# Redesigning a minibinder against a Crp-like helix-turn-helix protein

The target is a Crp-like helix-turn-helix domain protein from Hyphomicrobiales.

Target sequence: MHIHERLARWLLMSHDRVDGDEIILTHDFIALMLGVRRPSITTGLHLLEGKKLVRSERGRITIRDRRGLEDFAGEAYGKPEEEYSQLFGPQN

Starting binder sequence: NIEGLKDLVERLKELEKKNGGKVSKKEVKEALEKVAKKYPKSMKRLIRVTKKELKIQPAKQLIALLKAQYEYVEKYGEVPDWNQ

Computed backbone of the complex, before any changes:
Amino acid sequence: MHIHERLARWLLMSHDRVDGDEIILTHDFIALMLGVRRPSITTGLHLLEGKKLVRSERGRITIRDRRGLEDFAGEAYGKPEEEYSQLFGPQN
Amino acid sequence: NIEGLKDLVERLKELEKKNGGKVSKKEVKEALEKVAKKYPKSMKRLIRVTKKELKIQPAKQLIALLKAQYEYVEKYGEVPDWNQ
């Protein structure tokens, strides 16, 4: 799994659990949570910012385009629960 | 170490339950220190970085982010390598 897609997934899960579109956190904290070095997070945030998906400031990340971020993270973020039900539903 | 993260999240949930949904920064710091004592090698870096983060953001949001991390690890089945 690509680190930038993992970053997008992590941001989406975090966004679901905070109020509003601003997430107060540091690049060191994200790097720790994803198990990568800080420069990889800084590069990934610049990529997402260049796509206008987020705005990255010191100690703050703002989600600008939630749908675009979901598309960048891939299909898995929005669909796992439905696919689980389809795979294990009673129609066997 | 997923077990250390689970222990931390459970402690924070218990504090929220006891305090009517609010947990102070002092209480979060104490929970972090208890987990560091129980897992002194595998959780040391996570605890250190999280203590620094607690200084700059609200405890409520930090607790939410730690819960999100535990769910992320459970959903995708891999614990990050915190020694890189």

All structures and outcomes here were predicted by a model, and none was measured in an experiment.

## Variant 1: position 68

Methionine in place of the binder's Ala68, in helix 4, gave a predicted gain. Alanine had only grazed the target's Met13 and Arg17, whereas methionine lay against both and reached Trp10 and Ser14. Its long, flexible, nonpolar side chain probably filled space left empty along this target helix. Although a few contacts elsewhere lapsed, this variant became the baseline.

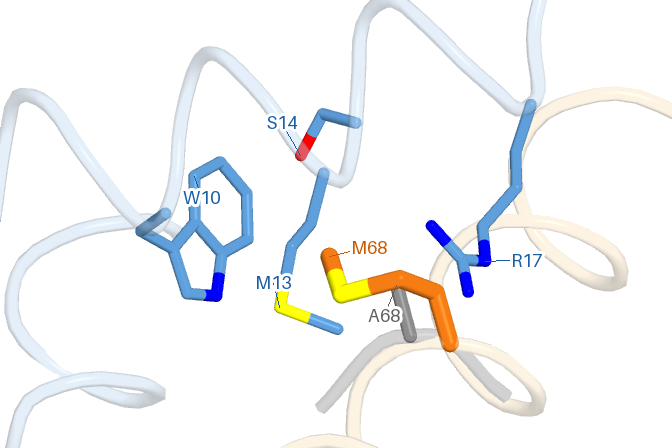
Methionine in place of Ala68 beside the target's Trp10, Met13, Ser14 and Arg17, with the old side chain gray, the new one orange and target residues blue. Only one of the repeated predictions is pictured each time, with dashes for its possible hydrogen bonds; a bond that most other predictions lack is treated as absent in the text.

## Variant 2: position 50

With serine in place of Thr50, in helix 3, the prediction was essentially unchanged. Threonine had brushed the target's Phe29 and Leu32, and serine brushed only Phe29. The missing methyl group apparently mattered little at this edge of the interface. The baseline kept threonine.

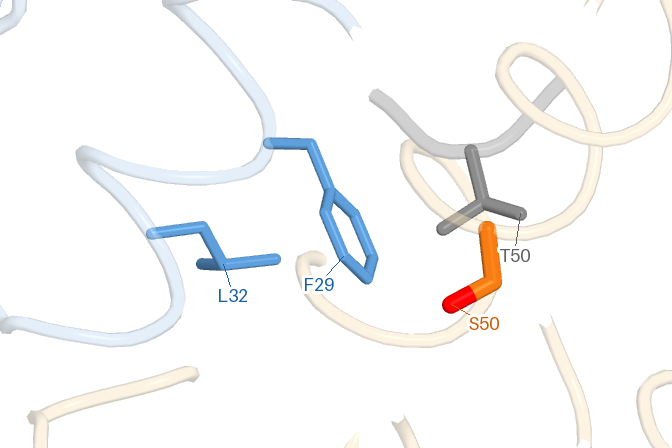
Serine in place of Thr50, with the target's Phe29 and Leu32.

## Variant 3: positions 53, 58 and 62

Tryptophan in place of Glu53, phenylalanine in place of Pro58 and isoleucine in place of Leu62 together produced a predicted loss. In helix 3, tryptophan gave up glutamate's hydrogen bonds to the target's Thr26 and bonded to the backbone of Ile24. The loop residue at 58 lost its faint touch on that same Ile24, and isoleucine in helix 4 no longer reached the target's Phe29. Any of these could have contributed, and none was kept.

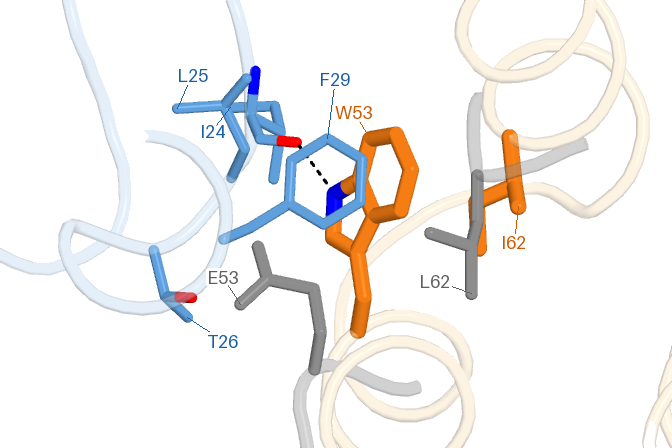
Tryptophan in place of Glu53 and isoleucine in place of Leu62, with the target's Ile24, Leu25, Thr26 and Phe29.

## Variant 4: positions 57, 70 and 83

A predicted gain came from methionine in place of Gln57, leucine in place of Tyr70 and serine in place of Asn83. Only position 57, in the loop before helix 4, touched the target consistently. Methionine gave up glutamine's hydrogen bond to the backbone of the target's Ile24, but stayed against that residue and added Phe29. A nonpolar side chain plausibly suited these greasy neighbors, although the other two mutations may have helped indirectly. All three entered the baseline.

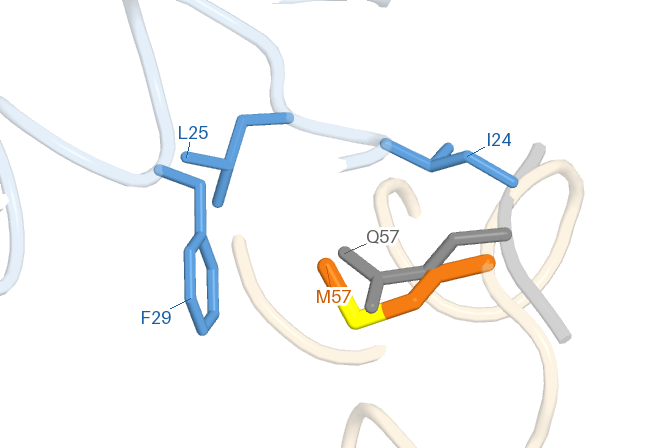
Methionine in place of Gln57, with the target's Ile24, Leu25 and Phe29.

## Variant 5: position 67

Valine in place of Lys67 made no real difference to the prediction. Neither side chain at this helix 4 position made lasting contact with the target, which may be why dropping the charge was tolerated. Lysine stayed.

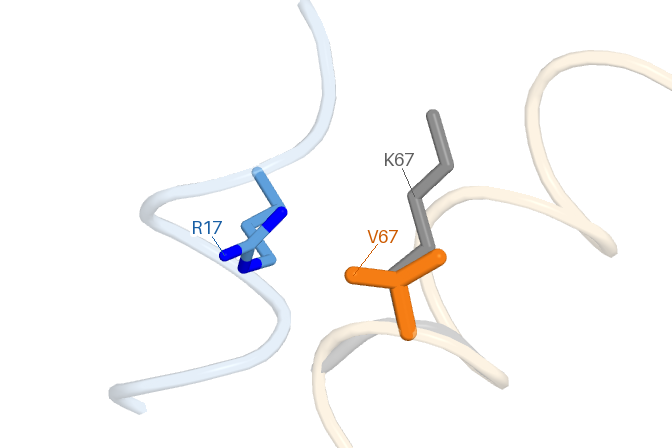
Valine in place of Lys67, with the target's Arg17.

## Variant 6: position 68

Glutamate in place of Met68 caused a large predicted loss. It formed a salt bridge with the target's Arg17 and still met Met13, but let go of Trp10 and Ser14. The new ion pair probably could not repay the lost packing and the cost of drawing a charge out of water. Methionine was retained.

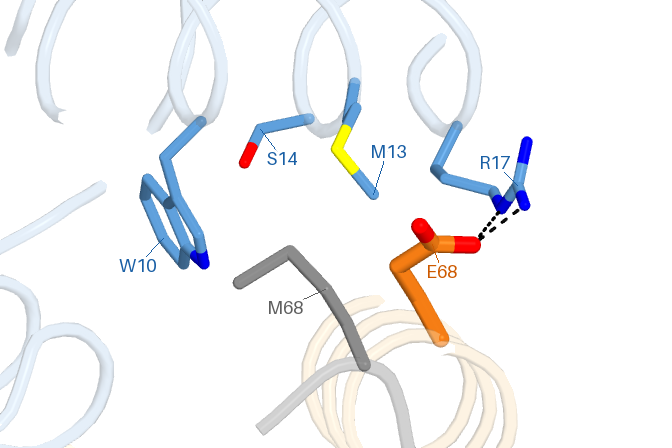
Glutamate in place of Met68, with the target's Trp10, Met13, Ser14 and Arg17.

## Variant 7: positions 49, 76 and 80

Combining phenylalanine in place of Val49, isoleucine in place of Tyr76 and tyrosine in place of the binder's Pro80 led to a large predicted loss. In helix 3, valine had nestled against the target's Asp28, Phe29 and Leu32, but the bulkier ring kept only Leu32. Isoleucine in helix 4 hardly reached the target's Arg9, where Tyr76 had rested, and the binder's Glu78 lost its salt bridge to that arginine. The new tyrosine in the tail hydrogen-bonded to the target's Arg6 and added Leu34, evidently without making up the difference. The set was discarded.

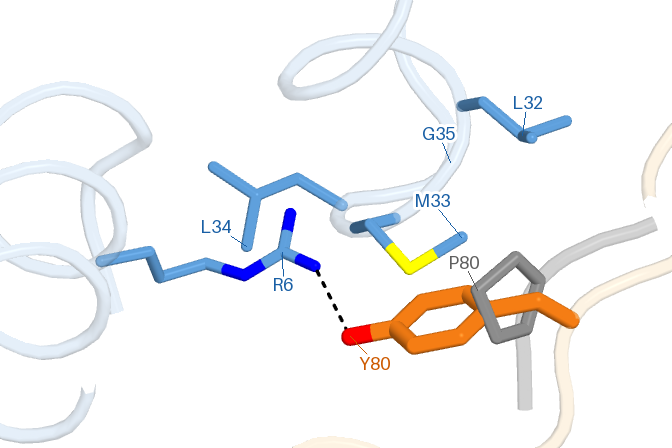
Tyrosine in place of the binder's Pro80, with the target's Arg6, Leu32, Met33, Leu34 and Gly35.

## Variant 8: position 68

For lysine in place of Met68, the predicted loss was large. Lysine still lay along the target's Met13, Ser14 and Arg17, but missed Trp10 and brought a positive charge close to the arginine. Repulsion may have added to the cost. Since glutamate had also fared badly, the broader inference was that this site favored an uncharged side chain reaching Trp10. Met68 stayed.

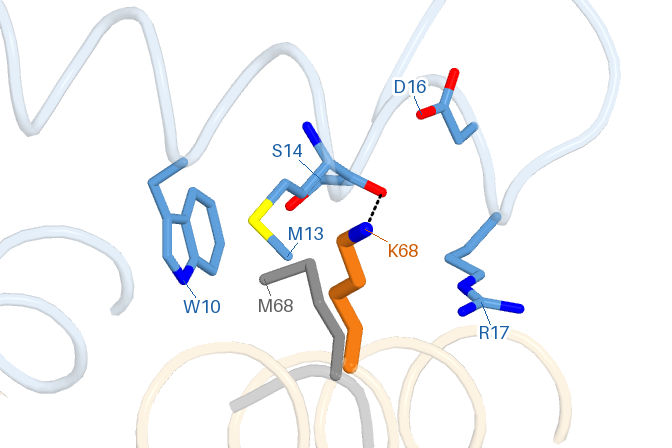
Lysine in place of Met68, with the target's Trp10, Met13, Ser14, Asp16 and Arg17.

## Variant 9: positions 53, 57 and 76

The prediction held about level with leucine in place of Glu53, isoleucine in place of Met57 and tryptophan in place of Tyr76. Leucine traded the hydrogen bonds to the target's Thr26 for contact with Ile24 and Leu25. Isoleucine kept the target's Ile24 but lost Phe29, while tryptophan stayed on its Arg9 and added Met13. These shifts may have canceled out, and the baseline was left alone.

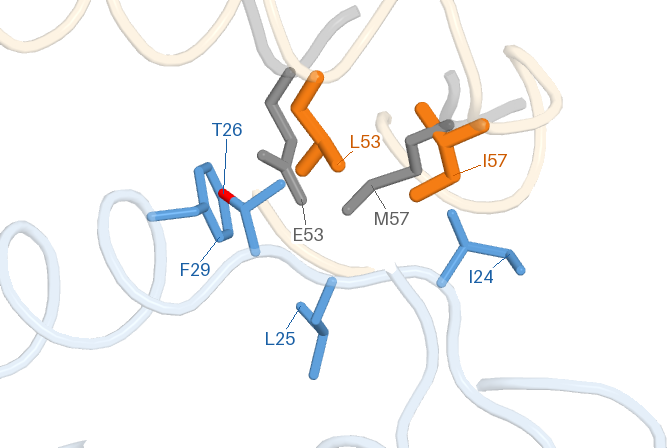
Leucine in place of Glu53 and isoleucine in place of Met57, with the target's Ile24, Leu25, Thr26 and Phe29.

## Variant 10: position 69

Serine in place of Gln69, in helix 4, resulted in a predicted loss. Glutamine had hydrogen-bonded to the target's Trp10 and the backbone of Met33. Serine still touched Met33 but made neither bond, presumably because it was too short to span the gap. Glutamine was kept.

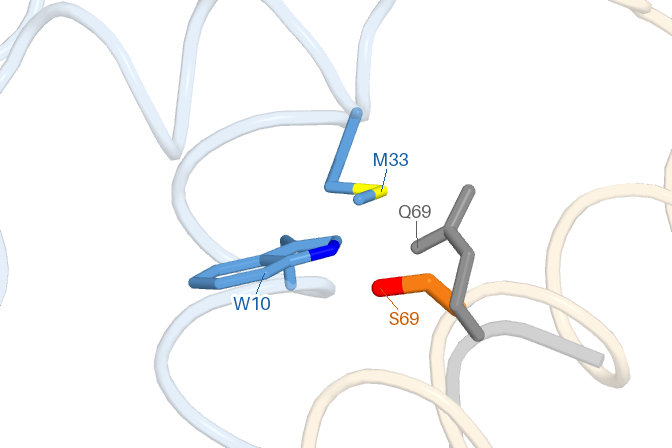
Serine in place of Gln69, with the target's Trp10 and Met33.

## Variant 11: position 53

Isoleucine in place of Glu53 was predicted to be roughly neutral. It could not hydrogen-bond to the target's Thr26, but still touched Thr26 and Phe29 and picked up Leu25. This single mutation suggested that nonpolar contact could stand in for glutamate's bonds. Glu53 remained in the baseline.

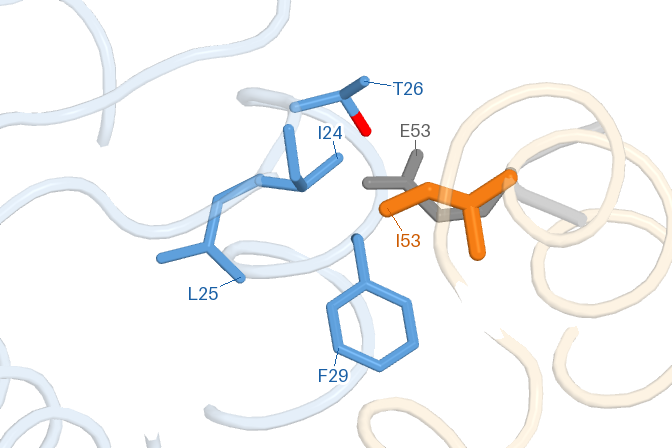
Isoleucine in place of Glu53, with the target's Ile24, Leu25, Thr26 and Phe29.

## Variant 12: position 62

Putting methionine in place of Leu62 yielded a predicted gain. Both side chains rested on the target's Phe29, so the contacts alone did not explain it. An unbranched chain may have fitted the ring more comfortably, which would agree with isoleucine's failure to reach it in variant 3. Met62 joined the baseline.

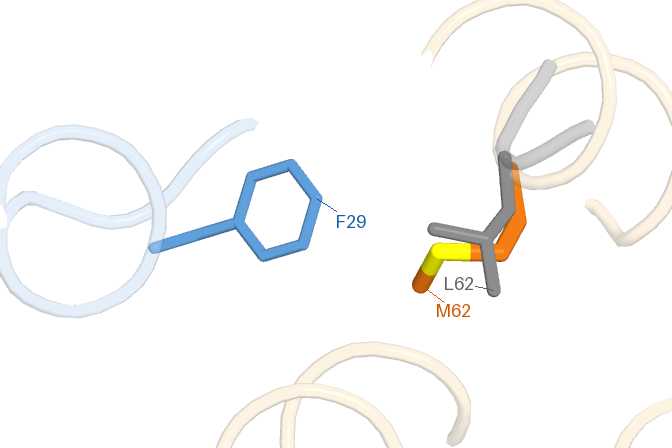
Methionine in place of Leu62, with the target's Phe29.

## Variant 13: positions 53, 65 and 80

Aspartate in place of Glu53, phenylalanine in place of Leu65 and phenylalanine in place of the binder's Pro80 added up to a predicted loss. Aspartate preserved the hydrogen bonds to the target's Thr26. Phe65, in helix 4, added the target's Val18, Ile23 and Leu25, and Phe80 added its Leu34. The binder's Pro58 slipped off the target's Ile24, but contacts mostly grew and offered no clear explanation. None of the mutations was adopted.

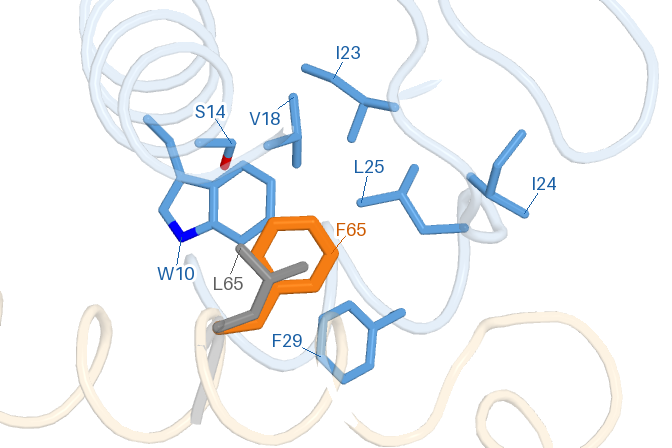
Phenylalanine in place of Leu65, with the target's Trp10, Ser14, Val18, Ile23, Ile24, Leu25 and Phe29.

## Variant 14: position 75

Histidine in place of Lys75 left the prediction about where it was. In these models, neither residue engaged the target persistently from this spot late in helix 4. The baseline kept lysine.

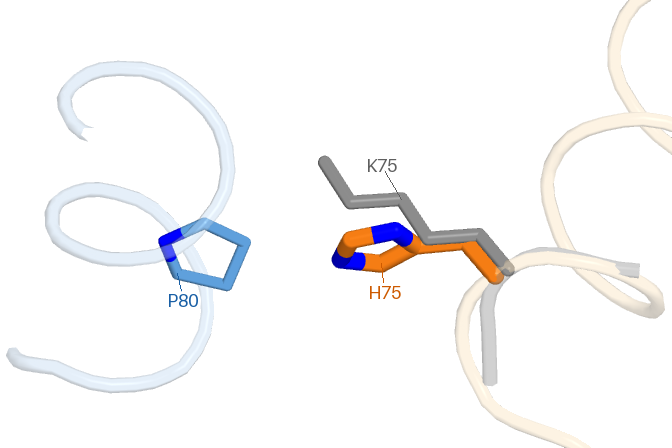
Histidine in place of Lys75, with the target's Pro80.

## Variant 15: positions 49, 53 and 57

A large predicted loss followed arginine in place of Val49, leucine in place of Glu53 and leucine in place of Met57. Arginine formed a salt bridge with the target's Asp28, but put a charged residue against nonpolar Phe29 and Leu32. Leu53 lost the bonds to the target's Thr26, Leu57 lost its Phe29, and the binder's Gln61 released the backbone of the target's Ile24. Because similar mutations at 53 and 57 were tolerated in variant 9, arginine was the likeliest cause, though it was never tested alone. All three were dropped.

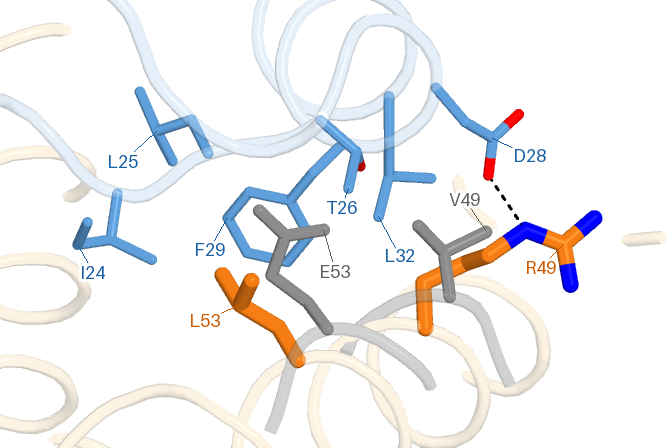
Leucine in place of Glu53 and arginine in place of Val49, with the target's Ile24, Leu25, Thr26, Asp28, Phe29 and Leu32.

## Variant 16: positions 50, 72 and 74

Serine in place of Thr50, valine in place of Tyr72 and leucine in place of Glu74 brought a predicted gain. Serine, neutral by itself earlier, again just skimmed the target's Phe29. In helix 4, valine kept the target's Met13 but gave up tyrosine's contact and hydrogen bond with Arg9, while position 74 stayed clear of the target. Elsewhere, the binder's Leu46 met the target's Met33, and its Ile56 and Met57 settled on the target's Leu25. The interface may have seated better, but no single mutation could be credited. All three were carried forward.

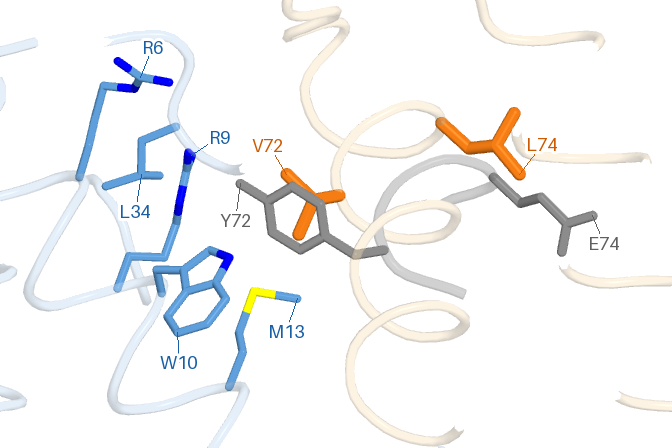
Valine in place of Tyr72 and leucine in place of Glu74, with the target's Arg6, Arg9, Trp10, Met13 and Leu34.

## What the predictions favor

Variant 16 was the best design overall, a large predicted gain over the start, with a confidently modelled interface. It carried Ser50, Met57, Met62, Met68, Leu70, Val72, Leu74 and Ser83.

Final binder sequence: NIEGLKDLVERLKELEKKNGGKVSKKEVKEALEKVAKKYPKSMKRLIRVSKKELKIMPAKQMIALLKMQLEVVLKYGEVPDWSQ

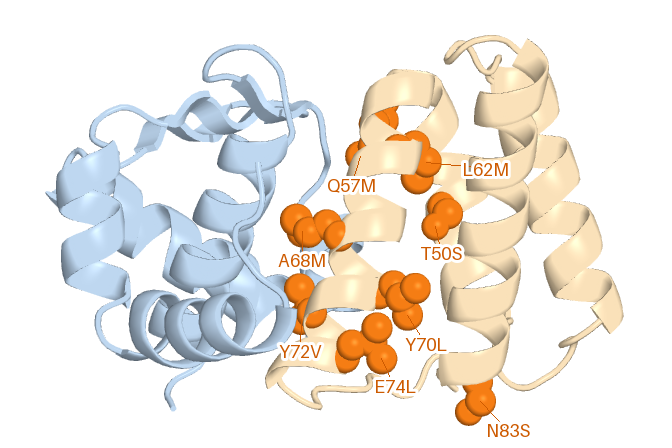
The final complex, with the target pale blue, the binder pale orange and side chains that differ from the start as orange spheres.

The predictions favored flexible, nonpolar side chains on two target surfaces. Methionine at binder position 68 suited the helix bearing the target's Trp10, Met13, Ser14 and Arg17. Around the target's Phe29, the binder's Met62 helped on its own and Met57 arrived in a favorable combination, joining Val49 and Leu65.

Among the binder's polar residues, Gln69 had the clearest support, bridging the target's Trp10 and Met33 backbone. Position 53 accepted either hydrogen-bonding glutamate or nonpolar isoleucine. In the final model, the binder's Lys60, Glu71, Lys75 and Glu78 also paired with oppositely charged target residues, though the value of these salt bridges was not established.

The predictions argued against either charge at binder position 68 and against shortening Gln69 to serine. More tentatively, since these mutations came in groups, they disfavored a bulky or charged residue at 49 and an aromatic one at 80. A new salt bridge or a wider set of contacts did not by itself mean a predicted gain.